Biochemist: The target is a fimbrial biogenesis chaperone from Klebsiella pneumoniae, with this sequence: IPSAHSPVENTGWLKCSGIRISYLEGKQKNVVRIFKLDGQLPTDRESLFFFNTTSIPASSTEADRNTLQIAVRTKLKLIFRPKSLSDDVPVNHAKELSWSRSGNQVIVKNPSPFYINFMFIKVNGQSLIMKDKNFVAPFSSASYALPSTNGGKVEWKIINDMGGQSDLYQSSL

The starting design is an 80-residue minibinder: GVDGENMVLILDEGKPEYTFTKKVETDDGKVIKVTATAEKKGDDEWDLTLEFFVADKDNNEEKNFKSKPNTKFLFSIERQ

Predicted starting complex, target first:
């Protein structure tokens, strides 16, 4: 997936398809201002952006021992939810996922207008390796390698809007 | 570092604010808390505030990481 990568320290800005952002570094807070560009994002489904940040403390002498010396990297999913979806949430659609096998892969289909972000997916009790694709897009499919060719039981939990996990859901393959 | 793969923030066009908090424990026993807040500033505009706090595993005290002078921030954004 192509990405726009640009270091911004002060009042710079960065445009990514559908949004424009600028970064204002302050001594107390770091604020990123996000603008939605008219006509650039669908109004009937969510859009996903990845926002990565790295905070790098200045290297300093021993006199700076009260300050934190750890570089902190944070990867954040930013999901734009259009107004038409504001009265609904992704967890209401978690049970609507459908699962099927294709060869040595399991395929999940998402019939909803929301990104479904997985806490985990298990097949026959074994968690699938999702790497950097722990989600399925609106009205889309995703596939994951199966450790076995047998049919079985798939179980999953998703991440709710509060950052917690959903109930456990299950289905047959 | 902090792996935020499960950190999801909703920019909800119909709601005024959304907050997400995740605590991550490092190998050296420190706990890093990341708070991300989106505040709607207008019809098509949000402010995203990121705050980082560090505490020892056995200590409830949290210190604002970004209050350190001369901290630099690098970021990137990509659309799926």
């Amino acid at each position: 997936i192509p990405s726009a990568h640009s270091p911004v320290e002060n009042t710079g800005w960065l445009k990514c398809s559908g949004i424009r952002i600028s970064y204002l570094e302050g001594k107390q807070k770091n604020v990123v201002r996000i603008f939605k560009l008219d006509g650039q994002l669908p109004t009937d489904r969510e859009s996903l952006f990845f926002f990565n940040t790295t905070s790098i403390p200045a290297s300093s002498t021993e006199a700076d021992r009260n300050t934190l010396q750890i570089a902190v990297r944070t990867k954040l999913k930013l999901i734009f939810r259009p107004k038409s979806l504001s009265d609904d949430v992704p967890v209401n659609h978690a049970k609507e996922l459908s699962w099927s096998r294709s060869g040595n892969q399991v395929i999940v289909k998402n019939p909803s207008p929301f990104y479904i972000n997985f806490m985990f997916i298990k097949v026959n009790g074994q968690s699938l390796i999702m790497k950097d694709k722990n989600f399925v897009a609106p009205f889309s499919s995703a596939s994951y390698a199966l450790p076995s060719t047998n049919g079985g039981k798939v179980e999953w939990k998703i991440i709710n809007d509060m950052g917690g996990q959903s109930d456990l859901y299950q289905s047959s393959l | 570092g902090v792996d935020g793969e499960n950190m999801v923030l909703i920019l909800d066009e119909g709601k005024p604010e959304y907050t997400f908090t995740k605590k991550v424990e490092t190998d050296d026993g420190k706990v890093i808390k990341v708070t991300a807040t989106a505040e709607k500033k207008g019809d098509d505009e949000w402010d995203l505030t990121l705050e980082f706090f560090v505490a020892d595993k056995d200590n409830n005290e949290e210190k604002n990481f970004k209050s350190k002078p001369n901290t630099k921030f690098l970021f990137s954004i990509e659309r799926q």

Where do they meet?

Structural biologist: Mostly along paired strands. Binder residues 7 to 11 run beside target Lys77 to Arg81, binder residues 44 to 50 beside target Asn30 to Lys36, and binder residues 72 to 80 beside target Leu48 to Ile56. All structures and binding effects here are computed, not measured.

Biochemist: The first trial changes binder Asp47 to Trp. What is the predicted effect on binding?

Structural biologist: None. On its strand, aspartate touches target Val31 and forms a salt bridge with target Arg33. Tryptophan lies against both and reaches target Leu24, so added surface may offset the lost charge pairing. Asp47 stays.

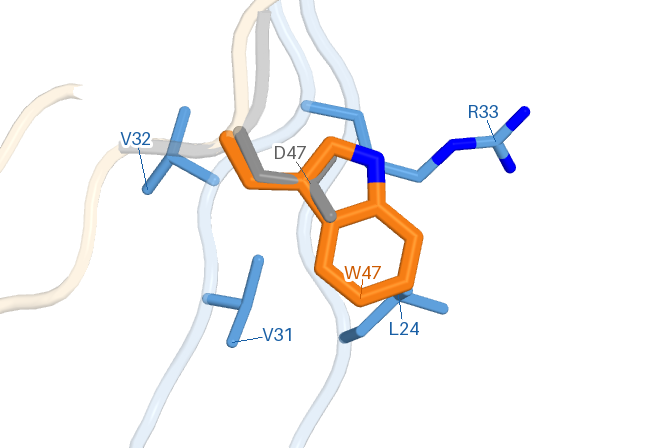
Binder Asp47 to Trp, with the old side chain gray, the new one orange, and target Leu24, Val31 and Arg33 blue. Here and below, any dashes link polar atoms that lie close in one sampled model; a bond that most other predictions lack is treated as absent in the text.

Biochemist: Is binder Asp47 to Pro expected to weaken or strengthen the association?

Structural biologist: Weaken it, so it is dropped. Proline only grazes target Val32 and Arg33, the salt bridge disappears, and the binder shifts. Since tryptophan loses that bridge harmlessly, the likelier problem is proline's ring distorting the strand.

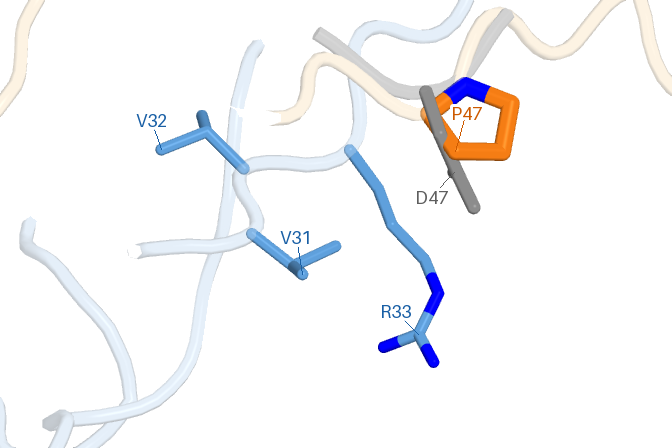
Binder Asp47 to Pro, beside target Val31, Val32 and Arg33.

Biochemist: Evaluate binder Met7 to Leu: better, worse or equivalent?

Structural biologist: Equivalent, as modelled. Leucine loses methionine's contact with target Thr74 but still touches target Leu76 and pairs its backbone with target Lys77. Either hydrophobic residue seems adequate on this strand, and Met7 remains.

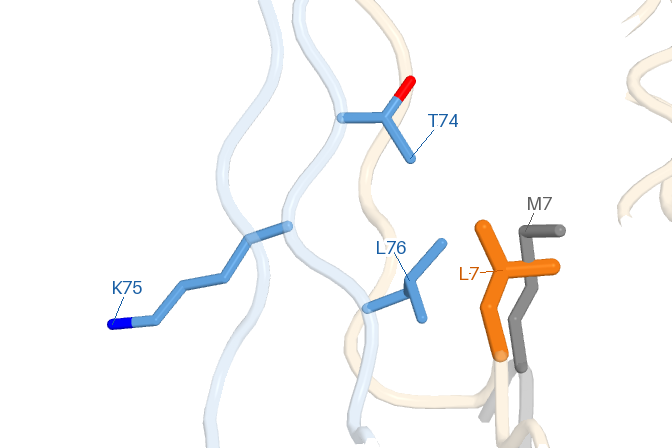
Binder Met7 to Leu, near target Thr74, Lys75 and Leu76.

Biochemist: True or false: binder Gln80 to Val would outperform the best design so far.

Structural biologist: False, a tie is predicted. At the binder's tail, both residues rest against target Leu48, Phe50 and Phe135. Valine loses the backbone hydrogen bond to that leucine, apparently at little cost. Gln80 is retained.

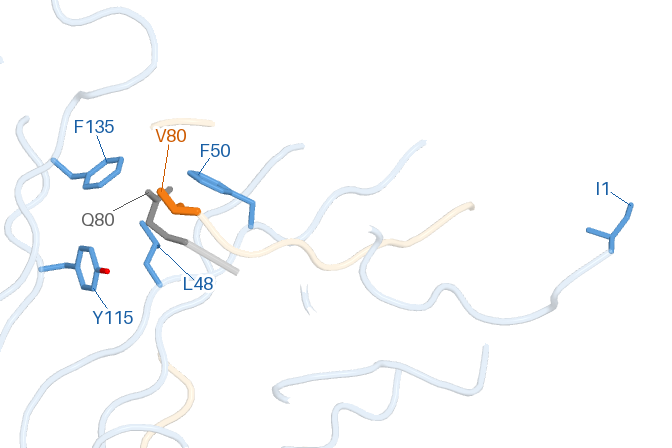
Binder Gln80 to Val, with target Leu48, Phe50 and Phe135.

Biochemist: What is the computed binding consequence of binder Asn64 to Ser?

Structural biologist: None. Neither residue makes lasting contact with the target from this loop, which probably explains why exchanging one small polar group for another matters little. Asn64 stays.

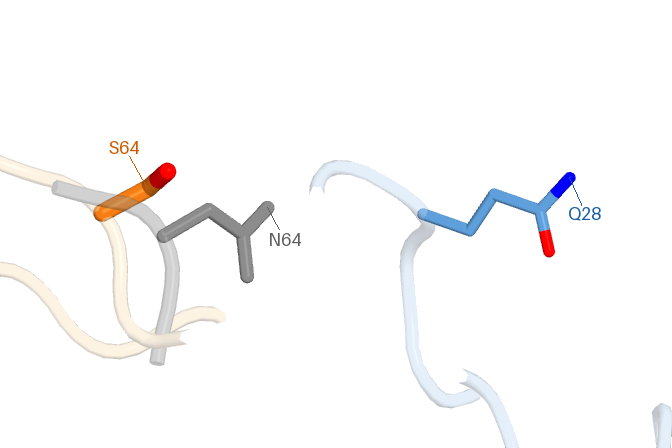
Binder Asn64 to Ser, shown with target Gln28.

Biochemist: Does binder Lys66 to Arg weaken or strengthen predicted binding?

Structural biologist: It does neither. The loop lysine leans on target Gln28, whereas arginine keeps the positive charge but finds no regular partner. That contact looks dispensable, and the design is unchanged.

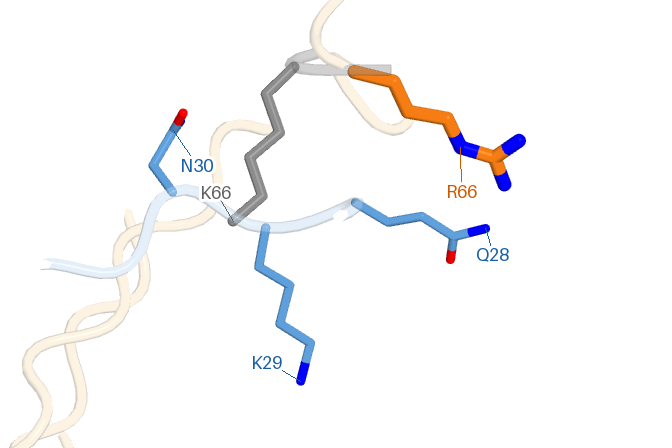
Binder Lys66 to Arg, near target Gln28, Lys29 and Asn30.

Biochemist: Does binder Leu9 to Tyr make a better, worse or equivalent design?

Structural biologist: A worse one, by prediction. Leucine projects from its strand against target Leu76 and Leu78. Tyrosine keeps the backbone pairing but loses target Leu76, while binder Leu50 and Phe52 lose target Thr53 and Val72, respectively. A bulky ring with a polar tip probably fits this hydrophobic patch poorly. Leu9 stays.

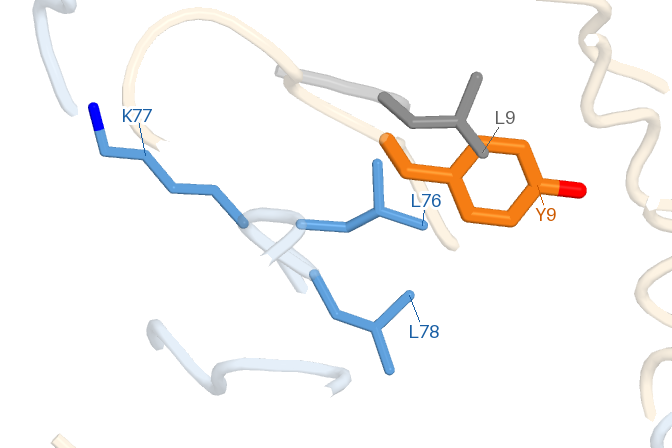
Binder Leu9 to Tyr, beside target Leu76, Lys77 and Leu78.

Biochemist: True or false: binder Ile32 to Met would beat the best design so far.

Structural biologist: False, they are expected to tie. Isoleucine hardly reaches target Val72 from its strand, and the longer methionine settles against it. That extra hydrophobic contact brings no clear advantage, so Ile32 remains.

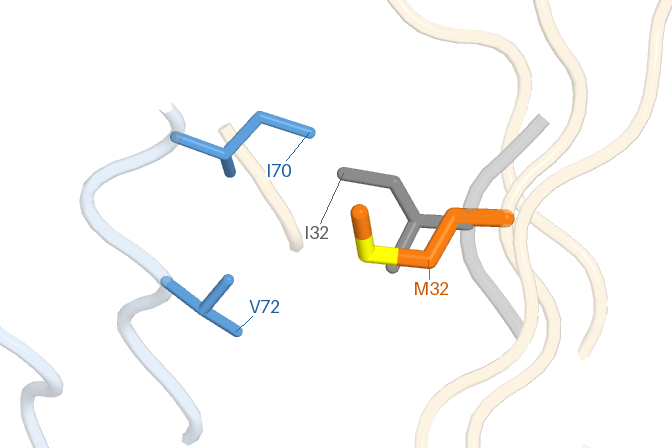
Binder Ile32 to Met, with target Ile70 and Val72.

Biochemist: Give me the predicted binding effect of binder Ile10 to Ser.

Structural biologist: None. This strand isoleucine lies against target Ile79 and Arg81, while serine hydrogen-bonds to the arginine instead. That bond, with new contacts elsewhere, may compensate for the lost hydrophobic surface. Ile10 is kept.

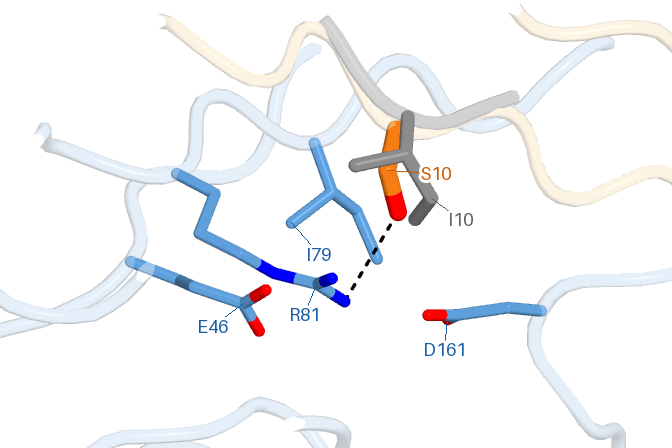
Binder Ile10 to Ser, near target Ile79 and Arg81.

Biochemist: Would binder Leu48 to Ile loosen or tighten the association?

Structural biologist: Neither, in the model. Isoleucine preserves the strand's backbone bond to target Val32 and its contacts with target Ile34 and Leu78, but loses target Phe51 and Leu76. The remaining hydrophobic contact appears sufficient. Leu48 stays.

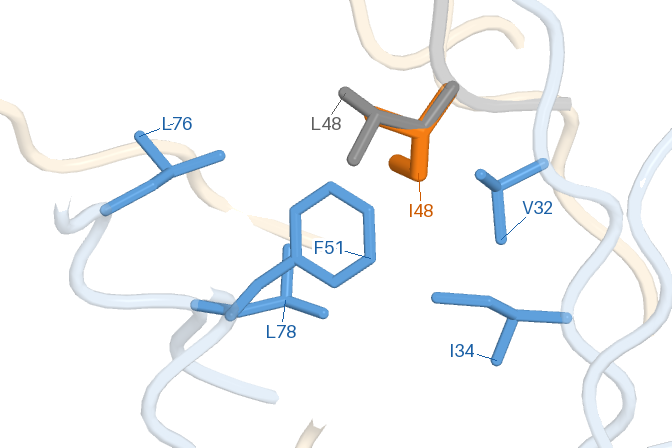
Binder Leu48 to Ile, among target Val32, Ile34, Phe51, Leu76 and Leu78.

Biochemist: How does binder Phe52 to Met rate: better, worse or equivalent?

Structural biologist: Equivalent in predicted binding. Both side chains meet target Val72 from the strand, suggesting that a flexible hydrophobic chain can stand in for the ring. Phe52 remains.

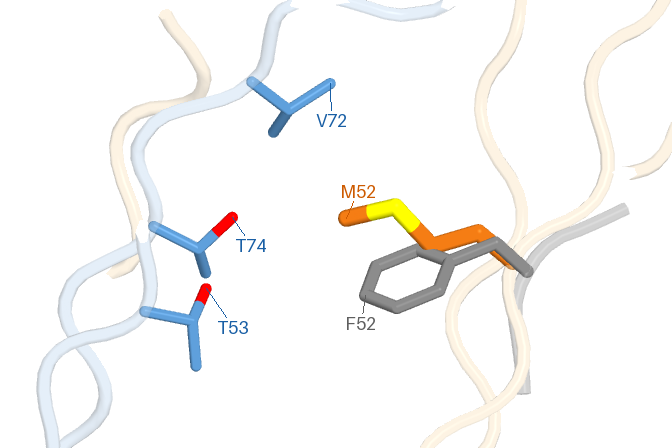
Binder Phe52 to Met, with target Thr53, Val72 and Thr74.

Biochemist: True or false: binder Phe73 to Val would bind better than the best design so far.

Structural biologist: False, the prediction puts them level. Phenylalanine rests against target Asn30 and Ser55, which the shorter valine only brushes. Valine's preference for strands may help offset that, but the contacts don't settle it. Phe73 stays.

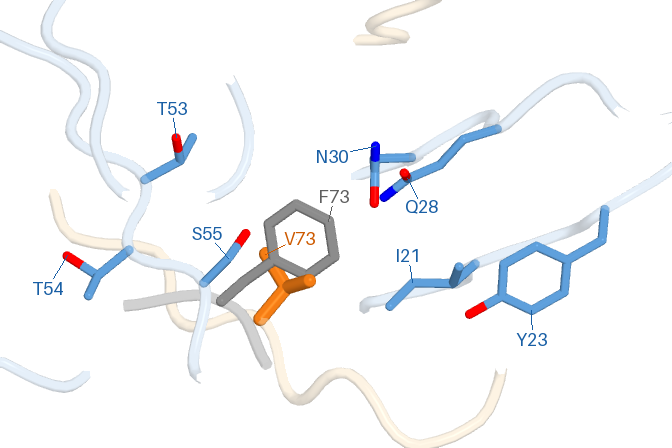
Binder Phe73 to Val, near target Tyr23, Asn30, Thr53 and Ser55.

Biochemist: Sum up the expected change in binding for binder Leu11 to Phe.

Structural biologist: Decline. Phenylalanine keeps leucine's strand pairing and its contacts with target Ile34 and Phe80, and adds target Leu78, so the local contacts don't explain it. Farther away, binder Val2 loses its backbone bond to target Arg73, and binder Arg79 loses a hydrogen bond to target Ser17. Perhaps accommodating the ring disturbs the wider fit. Leu11 is retained.

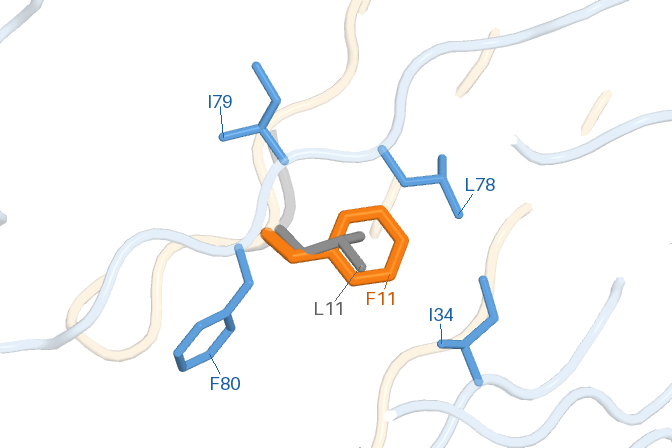
Binder Leu11 to Phe, beside target Ile34, Leu78 and Phe80.

Biochemist: Does binder Phe20 to Thr weaken or strengthen the modelled association?

Structural biologist: It strengthens it. Phenylalanine presses against target Met162 and Gly163, which threonine scarcely reaches. Among the changes elsewhere, binder Lys15 gains a salt bridge to target Asp87, and binder Phe52 replaces binder Phe73 against target Ser55. A smaller, strand-friendly residue may let the binder settle differently, though that is an inference. This becomes the best design so far.

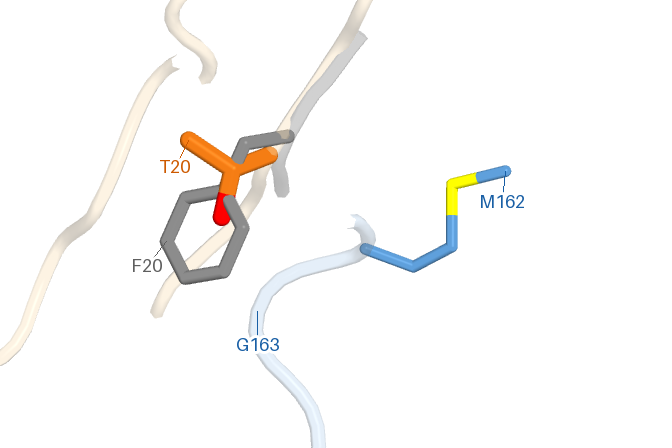
Binder Phe20 to Thr, with target Met162 and Gly163.

Biochemist: With Thr20 in place, evaluate binder Gly4 to Val: better, worse or equivalent?

Structural biologist: A better binder, by prediction. Glycine only skims target Arg73 to Lys75, whereas valine forms backbone hydrogen bonds with both ends of that stretch. Binder Val2 also gains contact with target Ile70 and backbone pairing with target Ala71, and binder Asp3 forms a salt bridge with target Arg73. Replacing flexible glycine with beta-branched valine probably steadies the strand for pairing. Val4 is carried forward with Thr20.

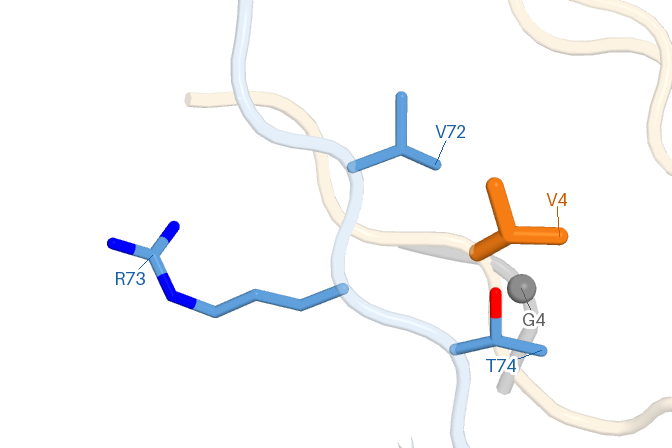
Binder Gly4 to Val, alongside target Val72, Arg73 and Thr74.

Biochemist: True or false: adding binder Phe52 to Tyr would improve on that design.

Structural biologist: False, the computed result is a tie. The ring still touches target Ser55 and Val72, and tyrosine adds a hydrogen bond to target Thr53. That may only repay the cost of taking its hydroxyl out of water. Phe52 stays.

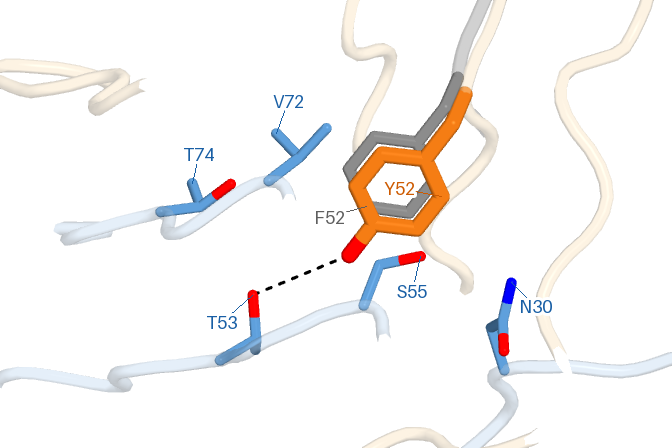
Binder Phe52 to Tyr, near target Thr53, Ser55 and Val72.

Biochemist: What predicted effect does binder Asp44 to Phe have on binding?

Structural biologist: None. The loop aspartate forms a salt bridge with target Lys36 but sits near the like charge of target Asp38. Phenylalanine keeps the backbone bond and contact with the lysine while removing both attraction and repulsion, which may cancel. Asp44 remains.

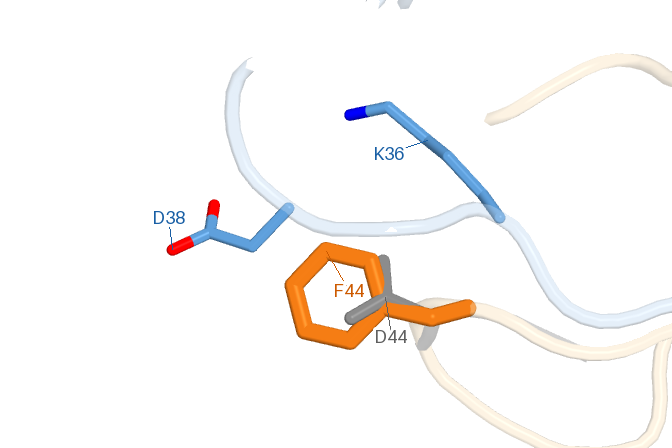
Binder Asp44 to Phe, with target Lys36 and Asp38.

Biochemist: Which design ranks highest overall?

Structural biologist: The one combining the mutations Phe20 to Thr and Gly4 to Val. It is predicted to bind far better than the start, with a confidently modelled interface. Its sequence is: GVDVENMVLILDEGKPEYTTTKKVETDDGKVIKVTATAEKKGDDEWDLTLEFFVADKDNNEEKNFKSKPNTKFLFSIERQ

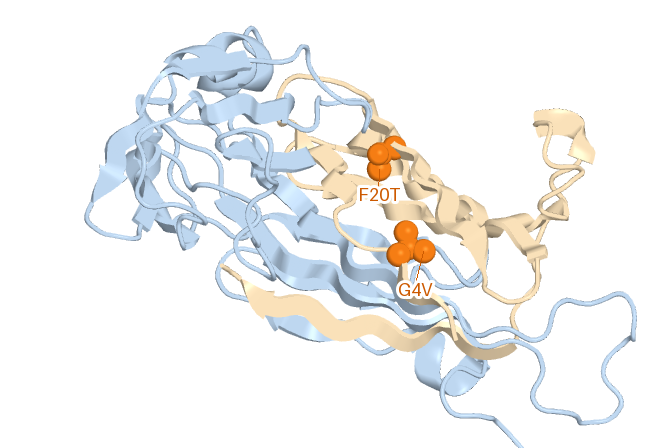
The whole final complex, with the target pale blue, the binder pale orange, and the changed binder side chains, Val4 and Thr20, as orange spheres.

Biochemist: So what does this target want from a binder?

Structural biologist: The predictions favor strands that pair with the target's backbone and present well-fitting hydrophobic side chains. Binder Leu9, Leu11 and Leu48 cover the patch around target Ile34, Leu76 and Leu78. Binder Trp46, Phe75 and Ile77 supply further hydrophobic contact, and binder Asp12, Glu13 and Glu45 meet positive target residues, although no trial tests those positions.

On the binder, the predictions also prefer valine over glycine at position 4 and threonine over phenylalanine at 20. They tolerate the hydrophobic alternatives tried at 7, 48 and 52, and the loss of charge at 44 or, with tryptophan, at 47. They disfavor proline in the strand at 47, tyrosine at 9 and phenylalanine at 11. Overall, they favor an extended, well-paired backbone with snug side chains over added bulk.